# Design review: a minibinder for an Actinomycetes helix-turn-helix regulator

The target is a helix-turn-helix transcriptional regulator from Actinomycetes, or possibly one domain of it.

Target sequence: MRTIQMQWNLRQVMADRGMFQTSELLPLLEERGIHLTREHVYRLVTKTPQRLNTEVLVALCDALACTPNDLIEPVVTEQRATRTGTRNEGGPKIGSIRPVRAVIRRPDGVDE

Starting minibinder: QSEKDIIFAKFDRAWRRYMRRAARAGGDRALRRRLWEELEREDDRLLEEMDRVEAEEEAEEEQQ

Every structure and binding outcome here is a computed prediction, and none has been measured.

## Design 1: D12H + D43N

With D12H + D43N, predicted binding is greatly reduced from that of the starting design. Binder Asp12, on helix 1, lies against target Gln21 and Tyr42 and hydrogen-bonds to Tyr42 and the Thr22 backbone. Binder Asp43, on helix 2, forms a salt bridge with target Arg11 and touches Thr46. Without these two carboxylates, the binder cannot be placed reliably on the target. Either mutation could be responsible, and the starting design remains the running best.

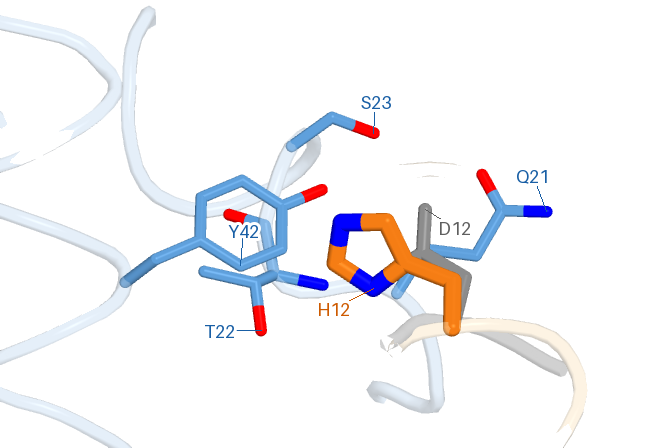
D12H beside target Gln21, Thr22 and Tyr42, with the old side chain gray, the new one orange and target residues blue. Throughout, dashed lines are the polar contacts of just the one model drawn; the description keeps to bonds found in a majority of the models.

## Design 2: F11L

F11L, on helix 1, is computed to be favorable. Binder Phe11 rests on target Tyr42 and Thr46, whereas leucine keeps Tyr42, leaves Thr46 and gains a backbone hydrogen bond with target Arg11. The binder shifts, and its Asp12 adds another hydrogen bond to target Thr22. The smaller hydrophobic side chain may let the helix settle where its polar groups pair better. This design becomes the running best.

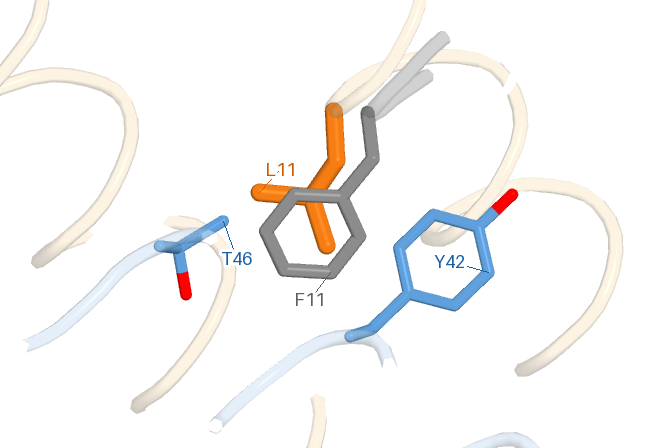
F11L with target Tyr42 and Thr46.

## Design 3: L11Y

L11Y sharply reduces predicted binding. Leucine fits against target Tyr42, but the tyrosine variant has no dependable binding geometry from which to read new contacts. A rigid ring with an added hydroxyl is plausibly too bulky or too polar here. The binder keeps Leu11.

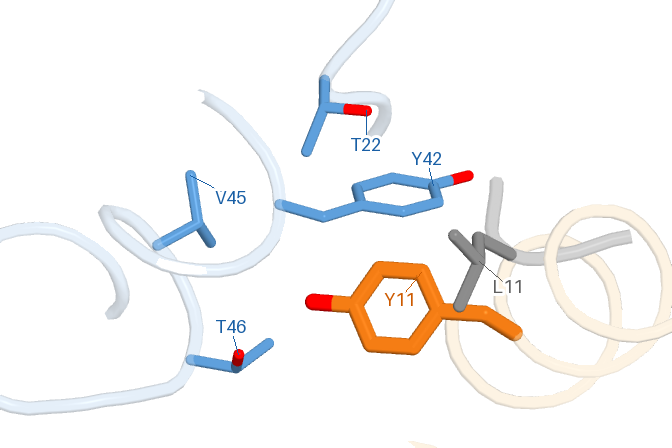
L11Y among target Thr22, Tyr42, Val45 and Thr46.

## Design 4: F8Y

The helix 1 mutation F8Y is computed to be strongly unfavorable. Binder Phe8 sits against target Arg38, Glu39 and Tyr42. Tyrosine retains these neighbors and adds a hydrogen bond to the Glu39 backbone, so the contacts do not explain the loss. One possibility is that taking the hydroxyl out of water costs more than the site gives back. Phe8 stays.

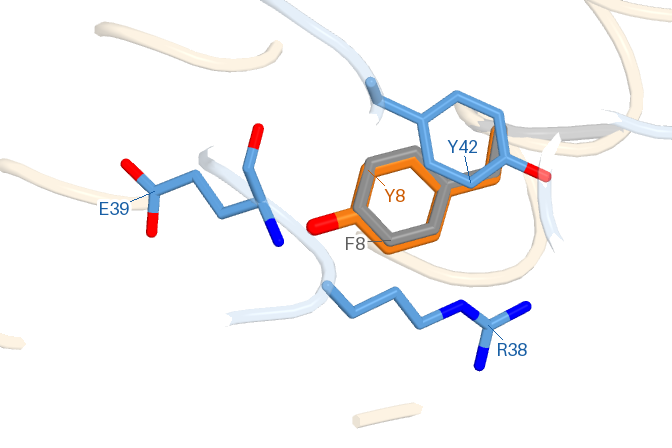
F8Y with target Arg38, Glu39 and Tyr42.

## Design 5: L11D

Predicted binding is greatly reduced by L11D. Leucine's packing against target Tyr42 and its backbone bond with target Arg11 give way to a complex too uncertain to interpret. Aspartate branches much as leucine does, which suggests that the difficulty is putting a charge where a nonpolar surface meets the target's ring. The running best is unchanged.

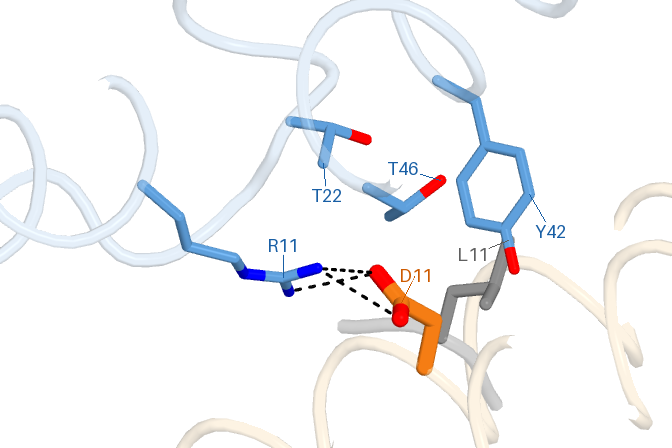
L11D near target Arg11, Thr22, Tyr42 and Thr46.

## Design 6: R16E

R16E, a charge reversal on helix 1, reduces predicted binding. Binder Arg16 lies on target Phe20, while glutamate instead touches and hydrogen-bonds to target Gln21. Elsewhere, binder Trp15 gains a hydrogen bond to the backbone of target Met19, and binder Trp36 reaches target Arg11 and Gln12, but binder Asp12 loses a hydrogen bond to target Thr22.

Arginine's long chain and flat cationic tip suit an aromatic ring, and the new contacts apparently fail to replace that pairing and the lost bond. Arg16 is retained.

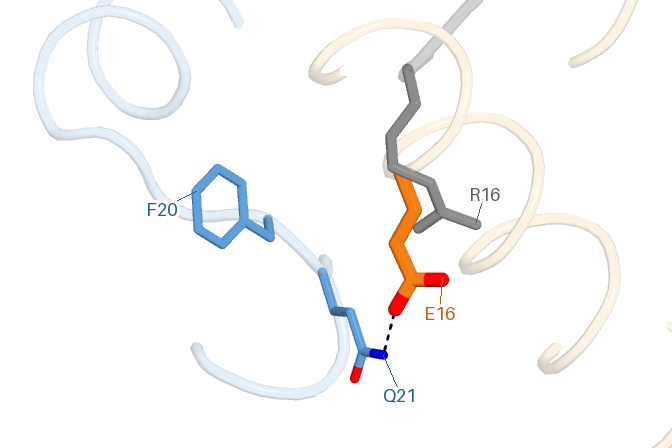
R16E beside target Phe20 and Gln21.

## Design 7: D12S

D12S is computed to be highly unfavorable. In the running best, binder Asp12 hydrogen-bonds to target Tyr42 and to both the backbone and side chain of Thr22. With serine, no trustworthy complex emerges. A short, neutral hydroxyl probably cannot span these partners as a carboxylate can. Unlike Design 1, this isolates the importance of Asp12, which stays.

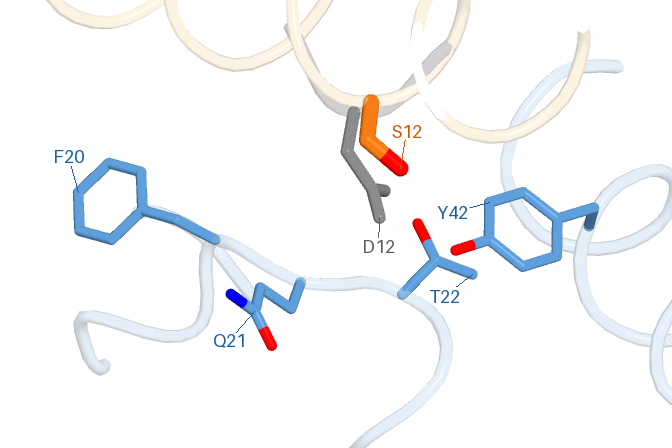
D12S with target Phe20, Gln21, Thr22 and Tyr42.

## Design 8: L47N

With L47N, on helix 2, predicted binding is severely reduced. Binder Leu47 leans against target Lys47, and the asparagine variant finds no clear position on the target. Lysine has a long hydrocarbon stem beneath its charge, and leucine likely covers it better than a small polar amide can. The mutation is dropped.

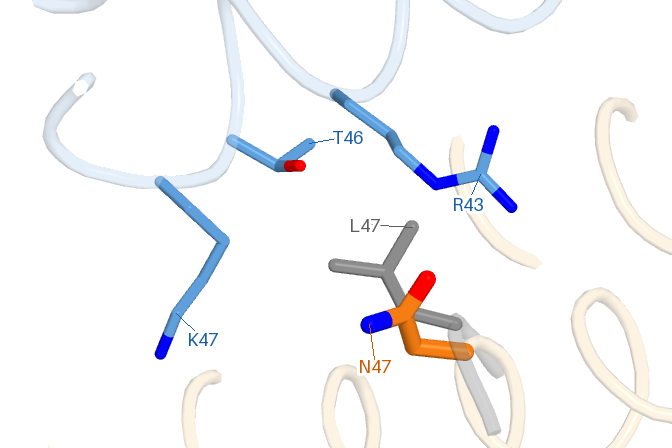
Binder mutation L47N near target Arg43, Thr46 and Lys47.

## Design 9: D44E

D44E, also on helix 2, is computed to be unfavorable. Binder Asp44 forms a salt bridge with target Lys47, whereas glutamate makes no lasting contact. As the binder moves, its Trp15 gains a hydrogen bond to the backbone of target Met19 and its Asp12 loses one to target Thr22. Since the charge is the same, the extra methylene seems to spoil the geometry of the pair. Asp44 remains.

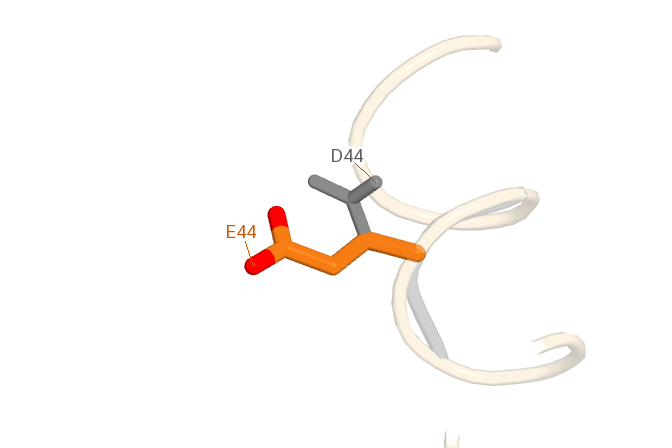
D44E on the binder, with no target residue close enough to be drawn.

## Design 10: L11V

L11V brings a large reduction in predicted binding. Leucine reaches target Tyr42, while the valine variant cannot be docked with any certainty. Valine is shorter, branches next to the backbone and is less at home in a helix, so hydrophobic character alone appears insufficient here. The running best still carries only F11L.

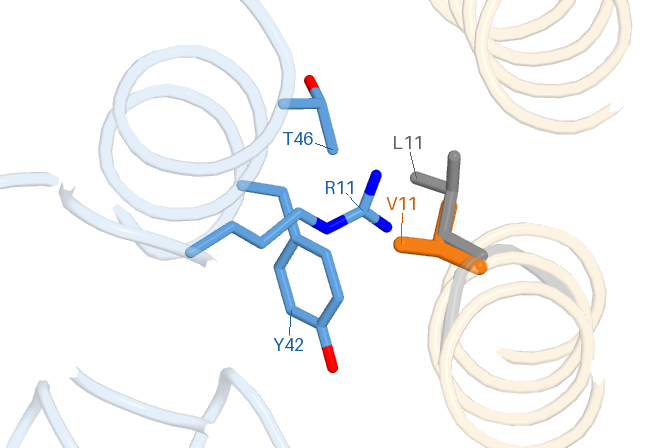
L11V with target Arg11, Tyr42 and Thr46.

## Design 11: M19L + W36Y

Predicted binding is improved by M19L + W36Y. On helix 1, binder Met19 touches target Ala15 and Phe20, and leucine keeps only Phe20. On helix 2, binder Trp36 has no stable partner, while tyrosine meets Arg105 near the target's C-terminus. The binder also repositions, bringing its Leu47 onto target Thr46 and its Met50 onto target Arg43.

Broader packing along helix 2 may account for the gain, although neither mutation can be credited alone. Both join F11L in the new running best.

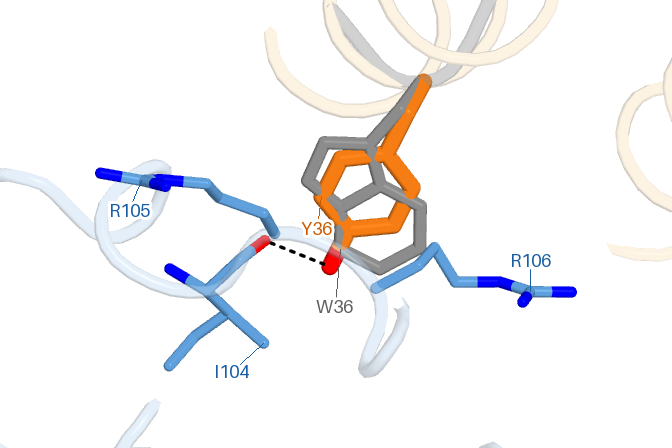
W36Y beside target Ile104, Arg105 and Arg106.

## Design 12: L11F + R29E

The pair L11F + R29E is computed to be strongly unfavorable. The restored binder Phe11 contacts target Tyr42 and Thr46 but lacks the backbone hydrogen bond with target Arg11. Binder position 29, on helix 2, has no persistent contact before or after. In the shifted complex, binder Lys4, Leu47 and Met50 lose their packing against target Glu39, Thr46 and Arg43, respectively. Design 2 makes phenylalanine the likelier cause, though R29E may contribute. Neither is kept.

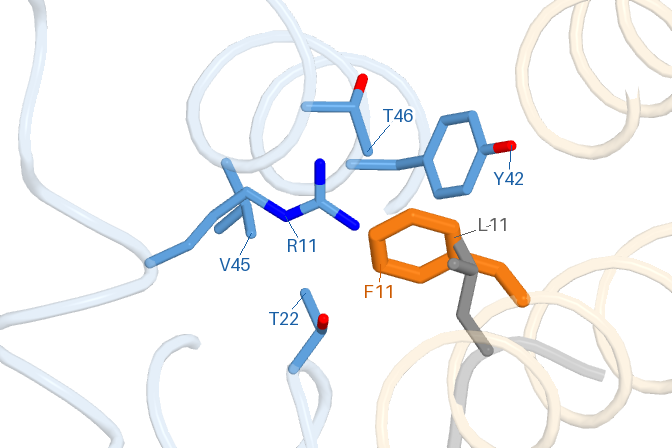
L11F among target Arg11, Thr22, Tyr42 and Thr46.

## Design 13: K4E + R29L

K4E + R29L leaves predicted binding essentially unchanged. Binder Lys4, on helix 1, touches target Glu39 and forms a salt bridge with it, and glutamate does neither. Binder position 29 still has no regular partner. The binder shifts, and its Asp43 and Leu47 leave target Thr46. The Lys4 bridge thus looks dispensable, unless R29L offsets its loss. The running best is still Design 11.

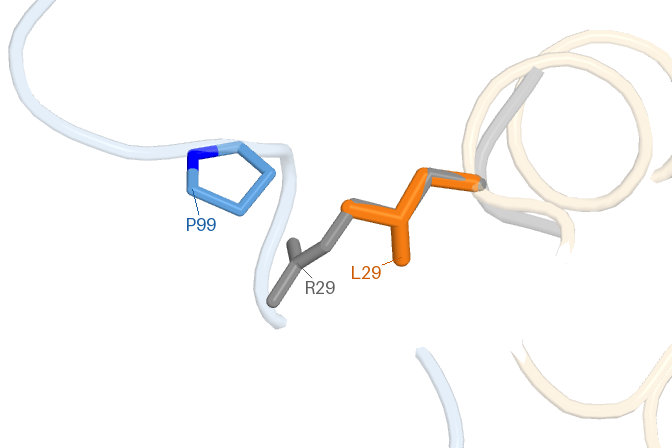
R29L with target Pro99.

## Design 14: F8Y

On the background of Design 11, F8Y greatly reduces predicted binding. Tyrosine again keeps the ring's contacts with target Arg38, Glu39 and Tyr42 and bonds to the Glu39 backbone. This time the binder moves: its Lys4 loses target Glu39, its Asp51 comes near that same negative charge, and its Leu47 trades target Thr46 for Arg43. Repulsion may add to the penalty, but Design 4 suffers without these changes, which points toward the hydroxyl itself. Phe8 is kept.

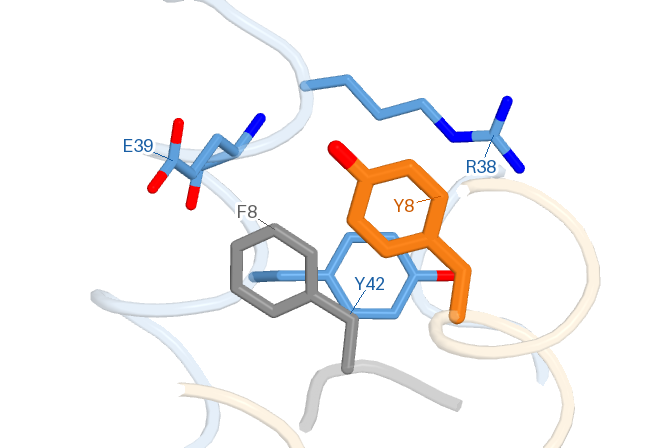
F8Y beside target Arg38, Glu39 and Tyr42.

## Design 15: E40W

E40W, on helix 2, is computed to be unfavorable. Binder Glu40 has no consistent target contact, and tryptophan only grazes target Arg101. Meanwhile, binder Asp43 and Leu47 both lose touch with target Thr46. The large ring seems to find too little surface to make up for that loss, and it is not carried forward.

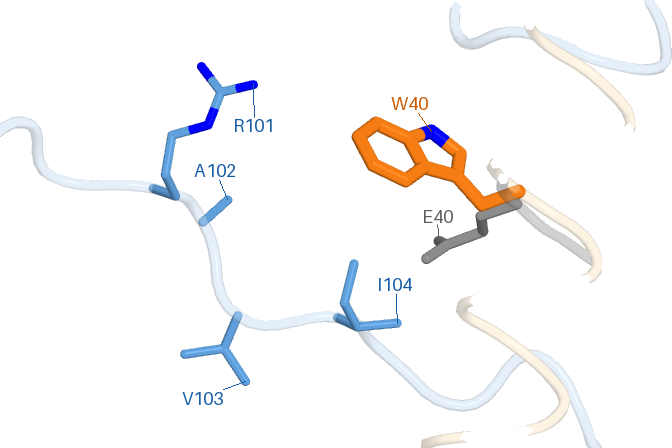
E40W near target Arg101, Ala102, Val103 and Ile104.

## Design 16: L11Q

With L11Q, predicted binding is steeply reduced. Glutamine keeps contact with target Tyr42 but exchanges the backbone bond with target Arg11 for a hydrogen bond to target Thr22. The binder shifts, and its Trp15 gains packing against target Met14, Phe20 and Gln21. However, binder Asp12 loses its hydrogen bonds to target Thr22, and binder Asp5 loses its salt bridge with target Arg38. The new amide may be competing with Asp12 for the same partner. Leu11 stays.

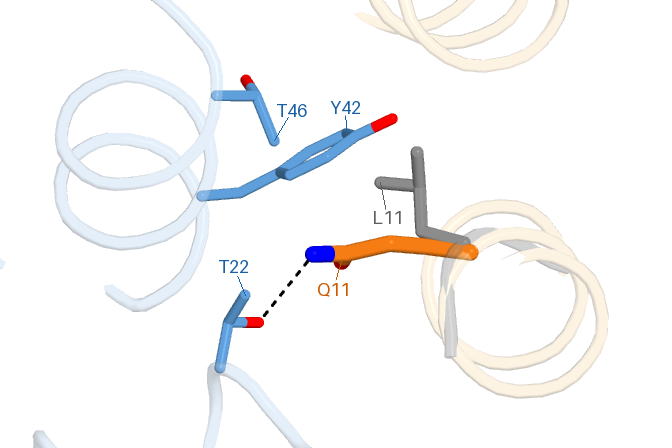
L11Q with target Thr22, Tyr42 and Thr46.

## Design 17: M50L

The helix 2 mutation M50L improves predicted binding. Methionine and leucine both rest against target Glu39 and Arg43, so although the binder shifts, the contacts offer no clear explanation. Leucine is less flexible and may cover the hydrocarbon parts of those charged side chains at a smaller entropic cost. M50L enters the running best.

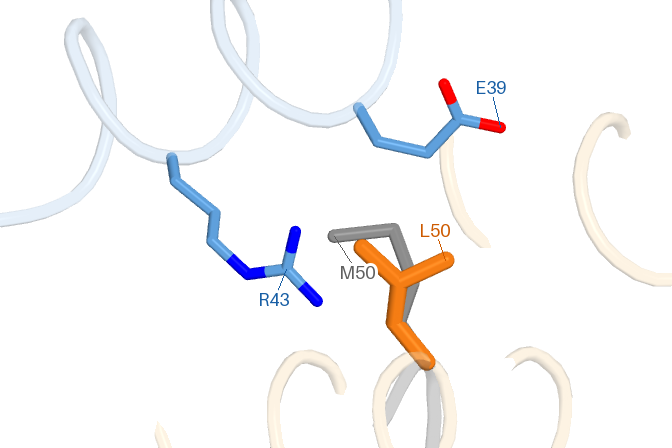
M50L beside target Glu39 and Arg43.

## Design 18: F8Y

Added to Design 17, F8Y is computed to be highly unfavorable. The ring still meets target Arg38, Glu39 and Tyr42, now with no hydrogen bond to the target. The complex rearranges, with binder Lys4 and Leu50 losing their packing against target Glu39 and binder Asp43 leaving target Thr46. Tyrosine fares poorly with or without the hydrogen bond, consistent with a site that does not readily accommodate the hydroxyl. The binder retains Phe8.

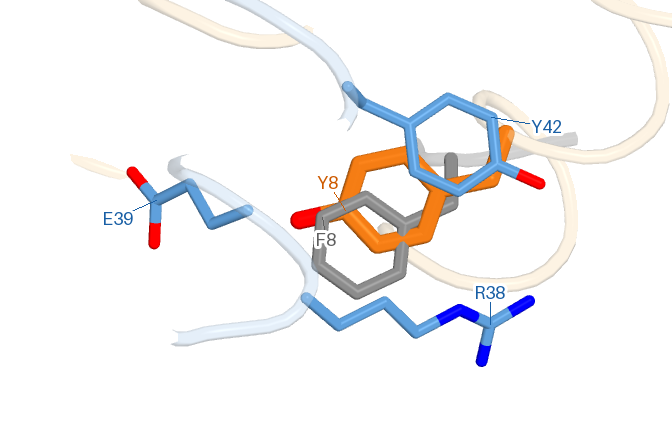
F8Y among target Arg38, Glu39 and Tyr42.

## Design 19: L47K

Predicted binding is greatly reduced by L47K. Binder Leu47 covers target Thr46 and Lys47, and with lysine the binder's placement becomes unreliable. Repulsion from target Lys47 and Arg43 is plausible, but neutral asparagine also does badly, so lost hydrophobic packing is the simpler shared explanation. The mutation is discarded.

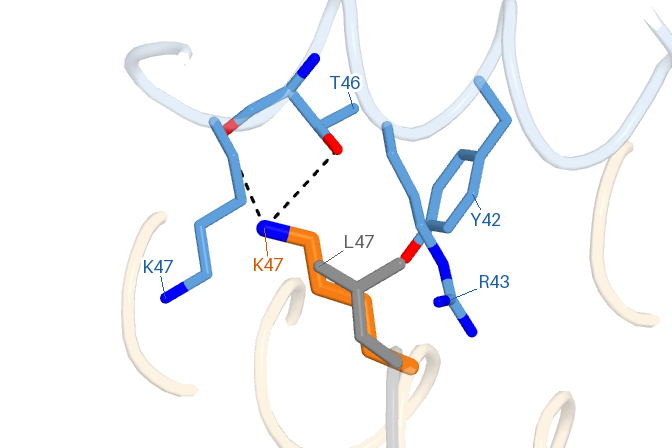
Binder mutation L47K near target Tyr42, Arg43, Thr46 and Lys47.

## Final design: F11L + M19L + W36Y + M50L

Design 17 is the best overall. Its predicted binding is greatly improved over the start, and its interface is modelled with confidence.

Final sequence: QSEKDIIFAKLDRAWRRYLRRAARAGGDRALRRRLYEELEREDDRLLEELDRVEAEEEAEEEQQ

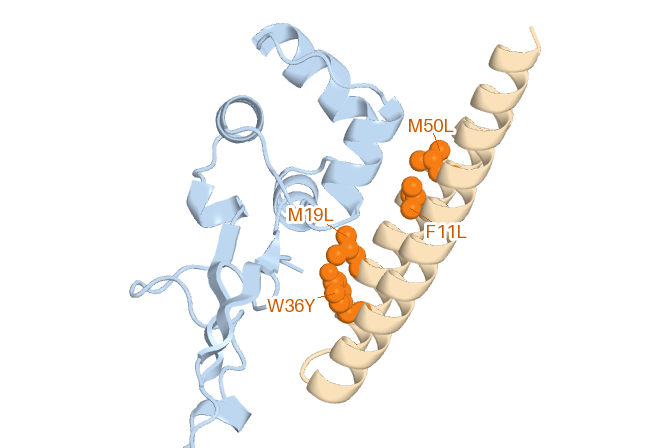
The final complex, with the target pale blue, the binder pale orange and the side chains of F11L + M19L + W36Y + M50L as orange spheres.

## What this target wants from a binder

On helix 1, the predictions favor a closely specified trio around target Tyr42: phenylalanine at binder position 8, leucine at 11 and aspartate at 12, whose carboxylate links target Thr22 and Tyr42. They disfavor tyrosine at 8, serine at 12, and every aromatic, shorter or polar alternative tried at 11. Nearby, binder Arg16 and Leu19 cover target Phe20, and arginine is preferred to glutamate at 16. Binder Asp5 and Trp15 also contact the target, but neither is tested by mutation.

On helix 2, the predictions favor leucines at 47 and 50 against target Glu39, Arg43, Thr46 and Lys47, even though that surface is polar. Binder Asp43, Asp44 and Asp51 pair with target Arg11, Lys47 and Arg43, respectively. Of these, only Asp44 is tested alone, and it is preferred to the longer glutamate. Binder Leu19 and Tyr36 are supported only as a pair, and the Tyr36 contact with target Arg105 does not persist in the final model.

Overall, the predictions favor compact, helix-compatible hydrophobic side chains beside well-placed aspartates. They argue against polar replacements at binder positions 8, 11 and 47, against a bulky ring at the peripheral position 40, and against judging a mutation by the hydrogen bonds it adds.